Scientist: How can a small protein grip a surface where greasy side chains and a strand's polar backbone lie among charged helix residues? That is the problem posed by this site on a cyclase from Ignavibacteria.

The target sequence, possibly a single domain, is: MAHILIHHKLEDYKKWKPAFDAHQSERAANGSMGGKIFRNADDPNDLFVLLEINSIENAKKFVSSDSTREAMKNAGVIGMPEIYFVDEIAETAK

The starting minibinder is: SPPDESNFEILVVDISADGRLRYREREITRAELIEIVRSKEKAVNVVVVFLRDGQGAKNVPVHPRNTSRLRRELARLLQ

This is the structural model for those sequences.
């Protein structure tokens, strides 16, 4: 199990979300188990996307694939993403 | 400031504990990595994501036609 944290900026979140949702089957085909989407409280077009992917090898393939690059382009991602491979090491209580 | 942002490539490169580079599960040299980046002529930018033992990341944005920053970062990462 691998986790990737992707930080990128958008032209428009209202354009991005439907495009991201439409790409779901491609993410699943690459081993995505789902994730969470976070947004900079001061900039609604500044996103952090945490995805869980079923293996590190699939995570590497996913982030570097032509399908993913095309999806980001079509969704209106601007600039270059920042990508971090991270582990969940703990879950804290409320 | 980044270019029109829709035309980039992402490369994932592992750095092993002994300082060797791996790309797509094979060992490569610094020179081979530079050449791979230069081969991405269609991209306005390439993001080279360096991992150490499959974790972390150093994100190095590079223009395919100007790899001087990549060379400096490699020297820094591999020392």
């Amino acid at each position: 199990m691998a986790h990737i944290l992707i930080h990128h900026k958008l032209e428009d979140y209202k354009k991005w979300k439907p495009a991201f949702d439409a790409h779901q089957s491609e993410r699943a085909a690459n081993g995505s188990m789902g994730g969470k989407i976070f947004r900079n409280a001061d900039d609604p077009n500044d996103l952090f996307v945490l995805l869980e992917i079923n293996s590190i090898e699939n995570a590497k393939k996913f982030v570097s694939s032509d399908s993913t690059r095309e999806a980001m382009k079509n969704a209106g991602v601007i600039g270059m993403p920042e990508i971090y491979f991270v582990d969940e090491i703990a879950e804290t209580a409320k | 400031s980044p270019p029109d942002e829709s035309n980039f490539e992402i490369l994932v490169v592992d750095i092993s504990a002994d300082g060797r580079l791996r790309y797509r599960e094979r060992e490569i040299t610094r020179a081979e990595l530079i050449e791979i980046v230069r081969s991405k002529e269609k991209a306005v930018n390439v993001v080279v994501v360096f991992l150490r033992d499959g974790q972390g990341a150093k994100n190095v944005p590079v223009h395919p036609r100007n790899t001087s920053r990549l060379r400096r970062e490699l020297a820094r990462l591999l020392q």

Colleague: Every structure and binding effect here is a computed prediction, not an experimental finding. Each mutant of the binder is compared with the parent sequence, the best design so far.

Scientist: Take Glu5Asp. This loop glutamate only grazes target Ile78 and Gly79.

Colleague: It is predicted to be tolerated, with no real change, so the parent stays. Aspartate just brushes target Gly79, and shortening such a peripheral acid probably matters little.

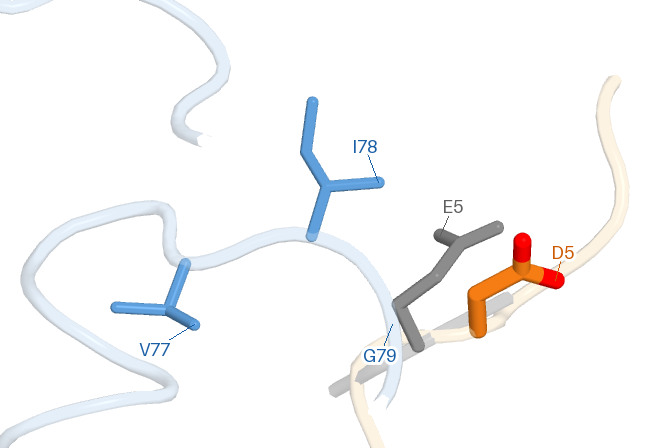
Glu5Asp near target Val77, Ile78 and Gly79, with the old side chain gray, the new one orange and target residues blue. Dashes in these pictures mark polar contacts in a single prediction; the text follows the consensus of the predictions, so the two can differ.

Scientist: And Phe8Ser+Asn59His? Phe8, on strand 1, rests against target Met72 and Pro81. Asn59, on strand 4, contacts target Glu82 and Ile83, hydrogen-bonding to the latter's backbone.

Colleague: A large predicted loss, with no reliable pose. Removing the ring or disturbing the hydrogen bond could each be responsible.

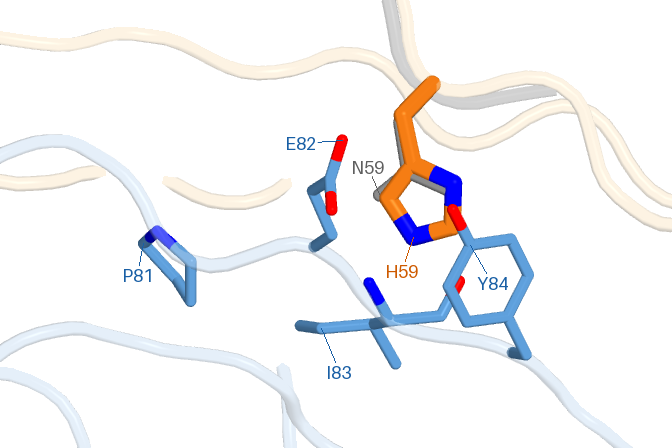
Asn59His overlaid on the parent's pose, beside target Pro81 through Tyr84.

Scientist: What about Glu5Val+Ile10Leu? Glu5 is peripheral, while Ile10, on strand 1, lies against target Pro81 and Ile83.

Colleague: The pair is predicted to diminish binding, and its placement is uncertain. Leucine's different branching may fit poorly, but valine could also be at fault.

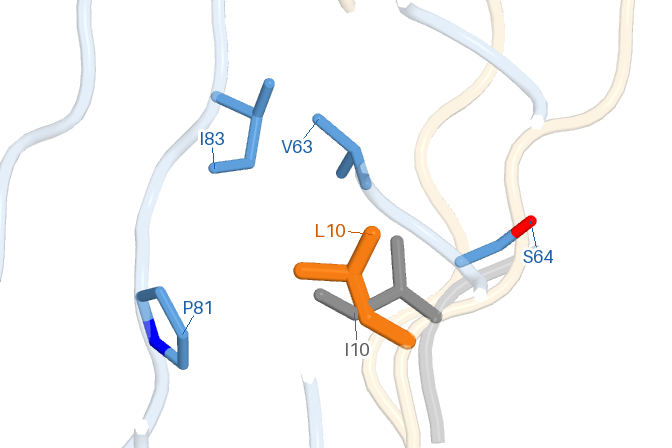
Ile10Leu with target Val63, Ser64, Pro81 and Ile83.

Scientist: In Glu9Met+Ala57Ser, the glutamate starts out salt-bridged to target Arg69 but close to target Asp66. The alanine, on strand 4, touches target Tyr84.

Colleague: That is predicted to be advantageous and becomes the parent sequence. Met9 still leans on target Arg69. Ser57 keeps the tyrosine contact and hydrogen-bonds to target Phe85's backbone, though binder Gln55 loses its bond to target Asp87. Either the new bond or relief of acid-acid repulsion may help.

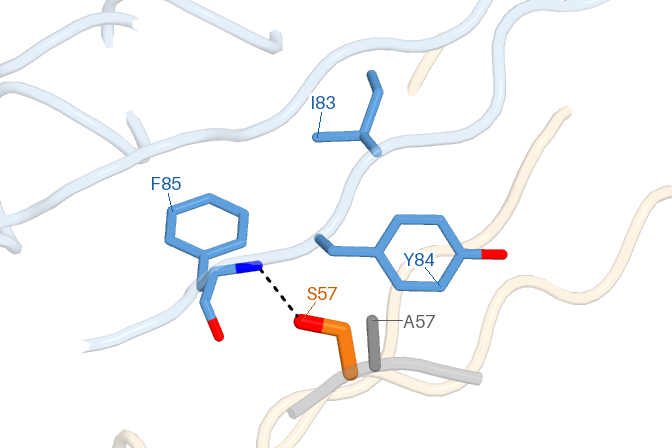
Ala57Ser beside target Ile83, Tyr84 and Phe85.

Scientist: How does Met9Trp+Asn59Arg fare? It replaces the methionine on target Arg69 and the asparagine bonded to target Ile83.

Colleague: It is predicted to be very damaging, and no dependable pose emerges. Both replacements are bulkier, so crowding is plausible.

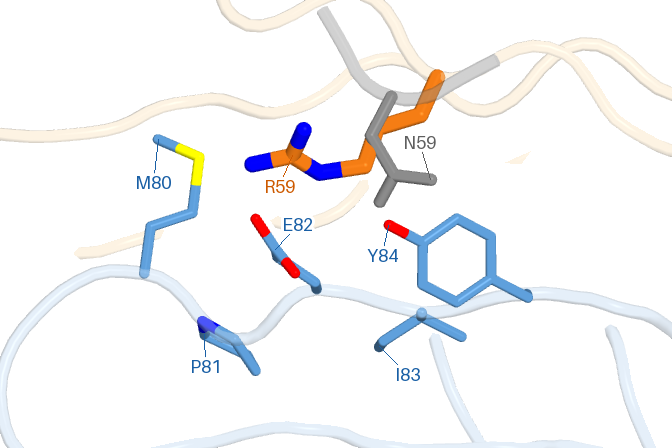
Asn59Arg alongside target Met80 through Tyr84.

Scientist: Consider Arg24Leu+Ser57Gln. Arg24, in a loop, has no lasting target contact, and Ser57 engages target Tyr84 and Phe85.

Colleague: A predicted gain, and both substitutions carry forward. Leu24 settles against target Lys61, perhaps suiting it better than another positive charge. Gln57 keeps the backbone bond and packs against both aromatic residues. Binder Asn7 also picks up target Arg69 and Lys73, so the credit is hard to assign.

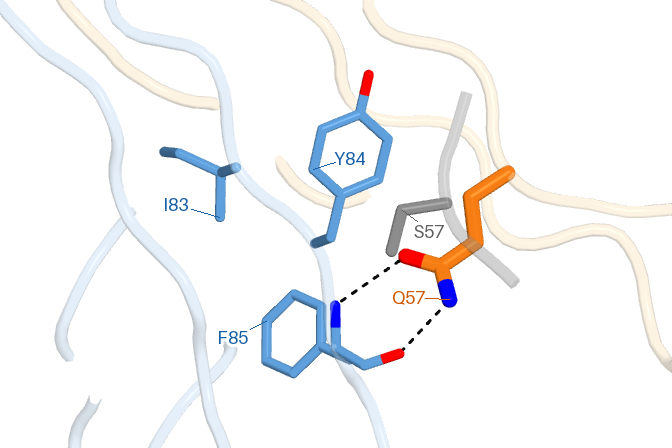
Ser57Gln next to target Ile83, Tyr84 and Phe85.

Scientist: What of Gln57Ala+Ala75Asp? The glutamine holds target Tyr84 and Phe85, while Ala75, in helix 2, has no steady partner on the target.

Colleague: Predicted binding falls sharply. Ala57 keeps only target Tyr84, and Asn7 loses its new contacts. That may explain the drop, although Asp75, still without target contacts, could unsettle its helix.

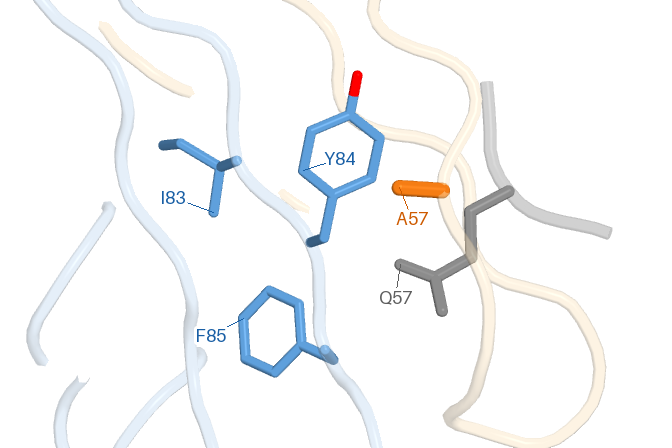
Gln57Ala with target Ile83, Tyr84 and Phe85.

Scientist: Then Phe8Glu+Asn59Arg? The ring now touches target Met72, Val77 and Pro81, and the asparagine still bonds to target Ile83.

Colleague: This is predicted to be severely damaging, with no trustworthy pose. A charge probably suits that greasy patch badly, but Arg59 also appeared in an earlier loss.

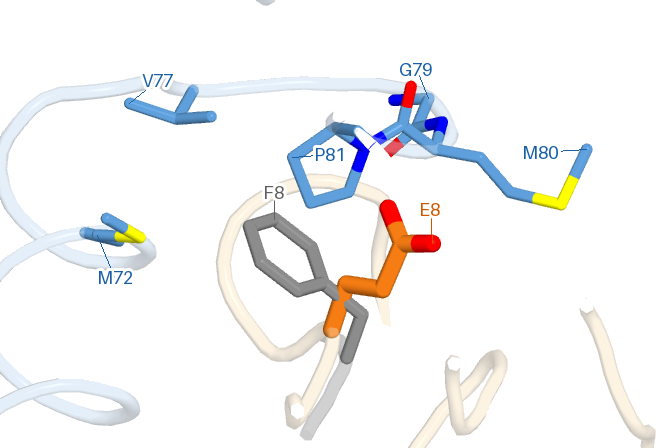
Phe8Glu overlaid on the parent's pose, near target Met72, Val77, Met80 and Pro81.

Scientist: Suppose we take Ile10Pro+Pro61Lys. Ile10 contacts target Val63, Met72, Pro81 and Ile83, with a backbone hydrogen bond to target Ser64. Pro61, on strand 4, touches target Met80.

Colleague: The predicted loss is large. Lys61 retains target Met80, but Pro10 keeps only target Ile83. Proline lacks a backbone NH and distorts strands, making it the likelier cause.

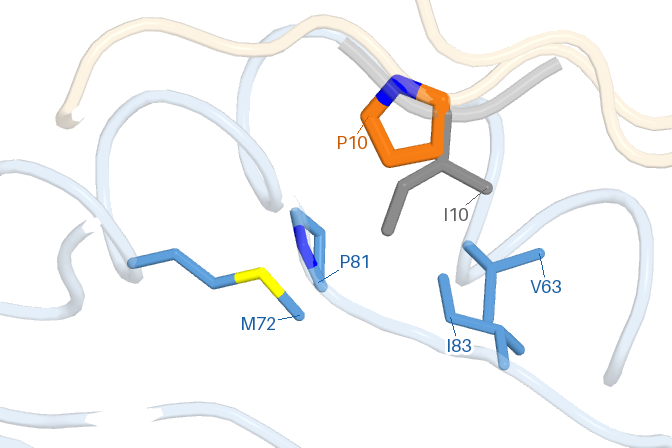
Ile10Pro among target Val63, Met72, Pro81 and Ile83.

Scientist: And Met9Ile+Glu25Ile? Met9 leans on target Arg69, and the loop residue Glu25 sits near a like charge, target Glu57.

Colleague: Together they are predicted to diminish binding greatly, leaving the pose unresolved. Any relief of repulsion seems outweighed, possibly because branched isoleucine cannot match methionine's flexible reach.

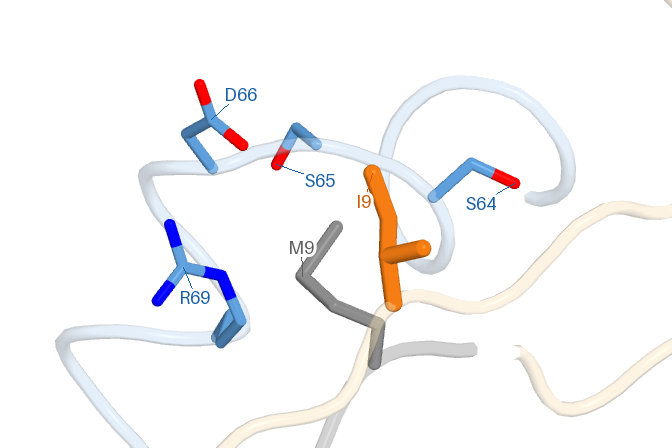
Met9Ile near target Ser64, Ser65, Asp66 and Arg69.

Scientist: Ser6Asp+Val49Ser changes two light contacts. Ser6, in a loop, skims target Lys73, Val77 and Ile78, and Val49, on strand 3, skims target Ile83.

Colleague: It is predicted to be highly damaging. Asp6 grazes target Gly79 and Ser49 hydrogen-bonds to target Lys60, but binder Ile10 and Val12 lose their backbone bonds to target Ser64. Strand 1 may have shifted.

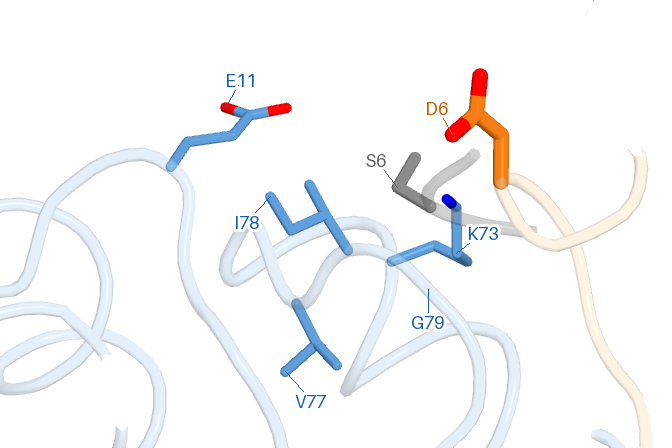
Ser6Asp with target Glu11, Lys73, Val77, Ile78 and Gly79.

Scientist: What happens with Leu11Phe+Gln57Glu? Leu11, on strand 1, hardly reaches target Ser64, while Gln57 contacts target Tyr84 and Phe85.

Colleague: A steep predicted loss. Phe11 remains marginal, and Glu57 has no stable contact. Glutamate adds charge and lacks glutamine's side-chain hydrogen-bond donor, which may cost it the hold on the target strand.

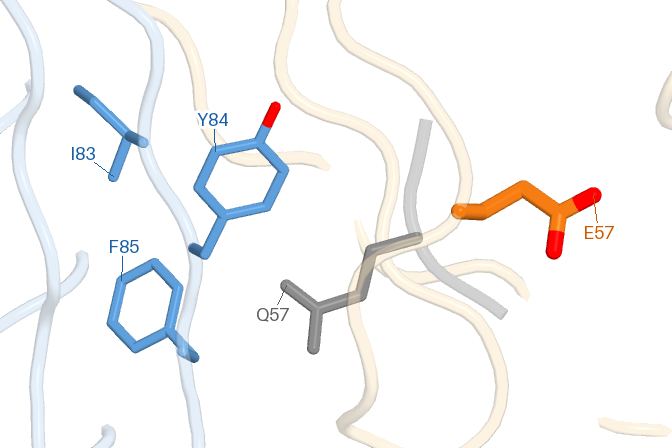
Gln57Glu beside target Ile83, Tyr84 and Phe85.

Scientist: How about Ile10Phe alone? The isoleucine sits among target Val63, Met72, Pro81 and Ile83.

Colleague: It is predicted to boost binding and joins the parent sequence. Phe10 keeps those four partners and adds target Glu82, though its backbone bond to target Ser64 goes. Binder Phe8 trades target Met72 for Ile78, Gly79 and Met80. The larger ring probably fills this hydrophobic patch better.

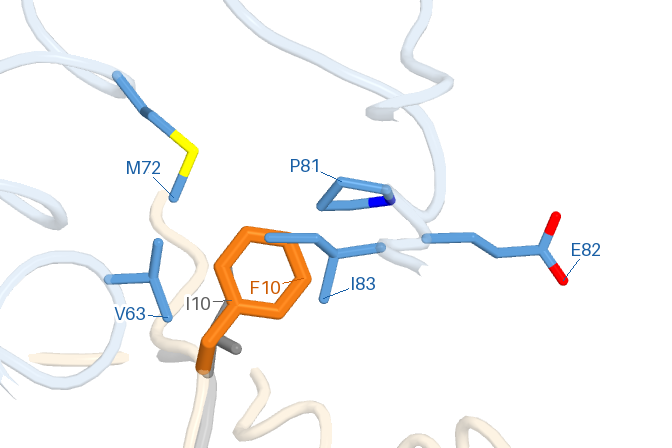
Ile10Phe with target Val63, Met72, Pro81, Glu82 and Ile83.

Scientist: And Gln57His+Pro61Ser, where glutamine engages target Tyr84 and Phe85, and proline touches target Met80?

Colleague: Binding is predicted to diminish steeply. Ser61 still meets target Met80, but His57 has no persistent contact. Its rigid ring may miss the geometry glutamine reaches, though losing proline could contribute.

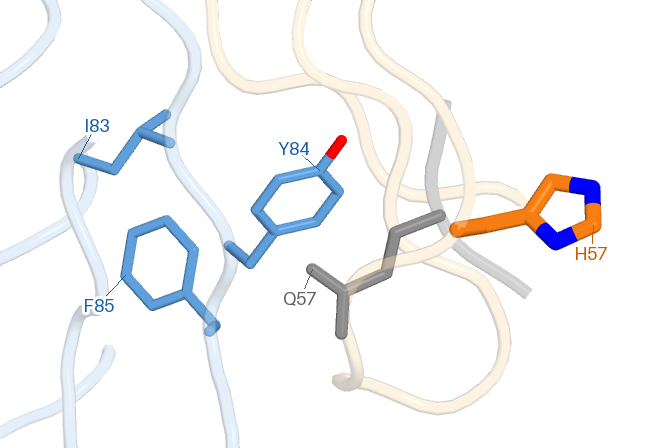
Gln57His near target Ile83, Tyr84 and Phe85.

Scientist: What about Phe8Tyr+Leu11Gln? Phe8 spans target Val77 through Pro81, and Leu11 only brushes target Ser64.

Colleague: This mutant is predicted to be advantageous, so it becomes the parent. Tyr8 covers target Gly79, Met80 and Pro81, while Gln11 hydrogen-bonds to target Ser64's backbone. Keeping a ring while adding a polar anchor may explain it, but neither substitution is isolated.

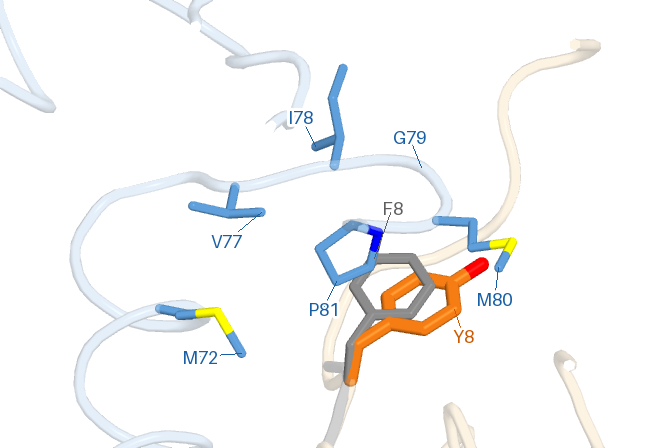
Phe8Tyr with target Met72 and Val77 through Pro81.

Scientist: And Leu51Val? This strand 3 leucine rests on target Lys60 and Phe85.

Colleague: That alone gives a large predicted loss. Val51 keeps no steady contact, probably because it is too short. Other contacts rearrange, with binder Phe10 losing target Val63.

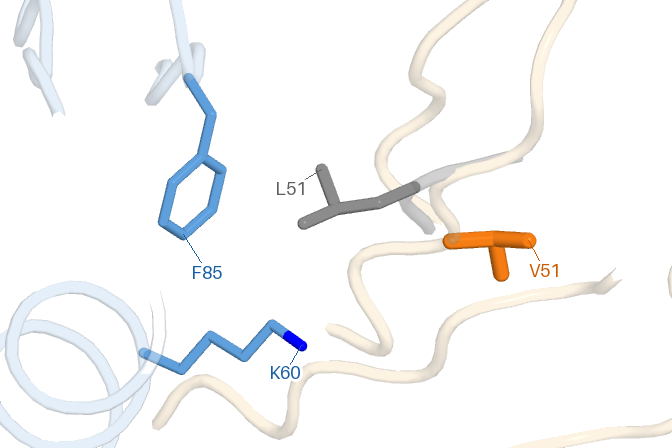
Leu51Val beside target Lys60 and Phe85.

Scientist: Which design comes out best overall?

Colleague: The one carrying Phe8Tyr+Glu9Met+Ile10Phe+Leu11Gln+Arg24Leu+Ala57Gln. It has a large predicted gain over the start and a confidently modelled interface.

Its sequence is: SPPDESNYMFQVVDISADGRLRYLEREITRAELIEIVRSKEKAVNVVVVFLRDGQGQKNVPVHPRNTSRLRRELARLLQ

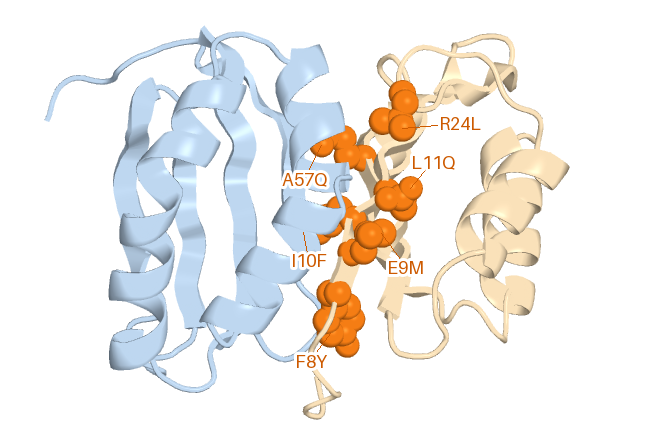
The final complex, with the target pale blue, the binder pale orange and side chains that differ from the start as orange spheres.

Scientist: So what does this target want?

Colleague: The predictions favor a hydrophobic center edged with neutral hydrogen-bonding residues. Single substitutions support Phe10 against target Val63, Met72, Pro81 and Ile83, and leucine's reach at binder position 51 toward target Lys60 and Phe85.

Evidence from combined substitutions is less certain. It favors an aromatic ring at position 8 over target Pro81, flexible Met9 along target Arg69, and Leu24 against target Lys61. It also favors amides, with Gln11, Gln57 and Asn59 bonding to the backbone of target Ser64, Phe85 and Ile83, respectively.

The predictions argue against shortening binder Leu51 and, more tentatively, against small polar or acidic residues at 8, tryptophan or isoleucine at 9, proline at 10, trading Gln57 for alanine, glutamate or histidine, and bulkier residues at 59.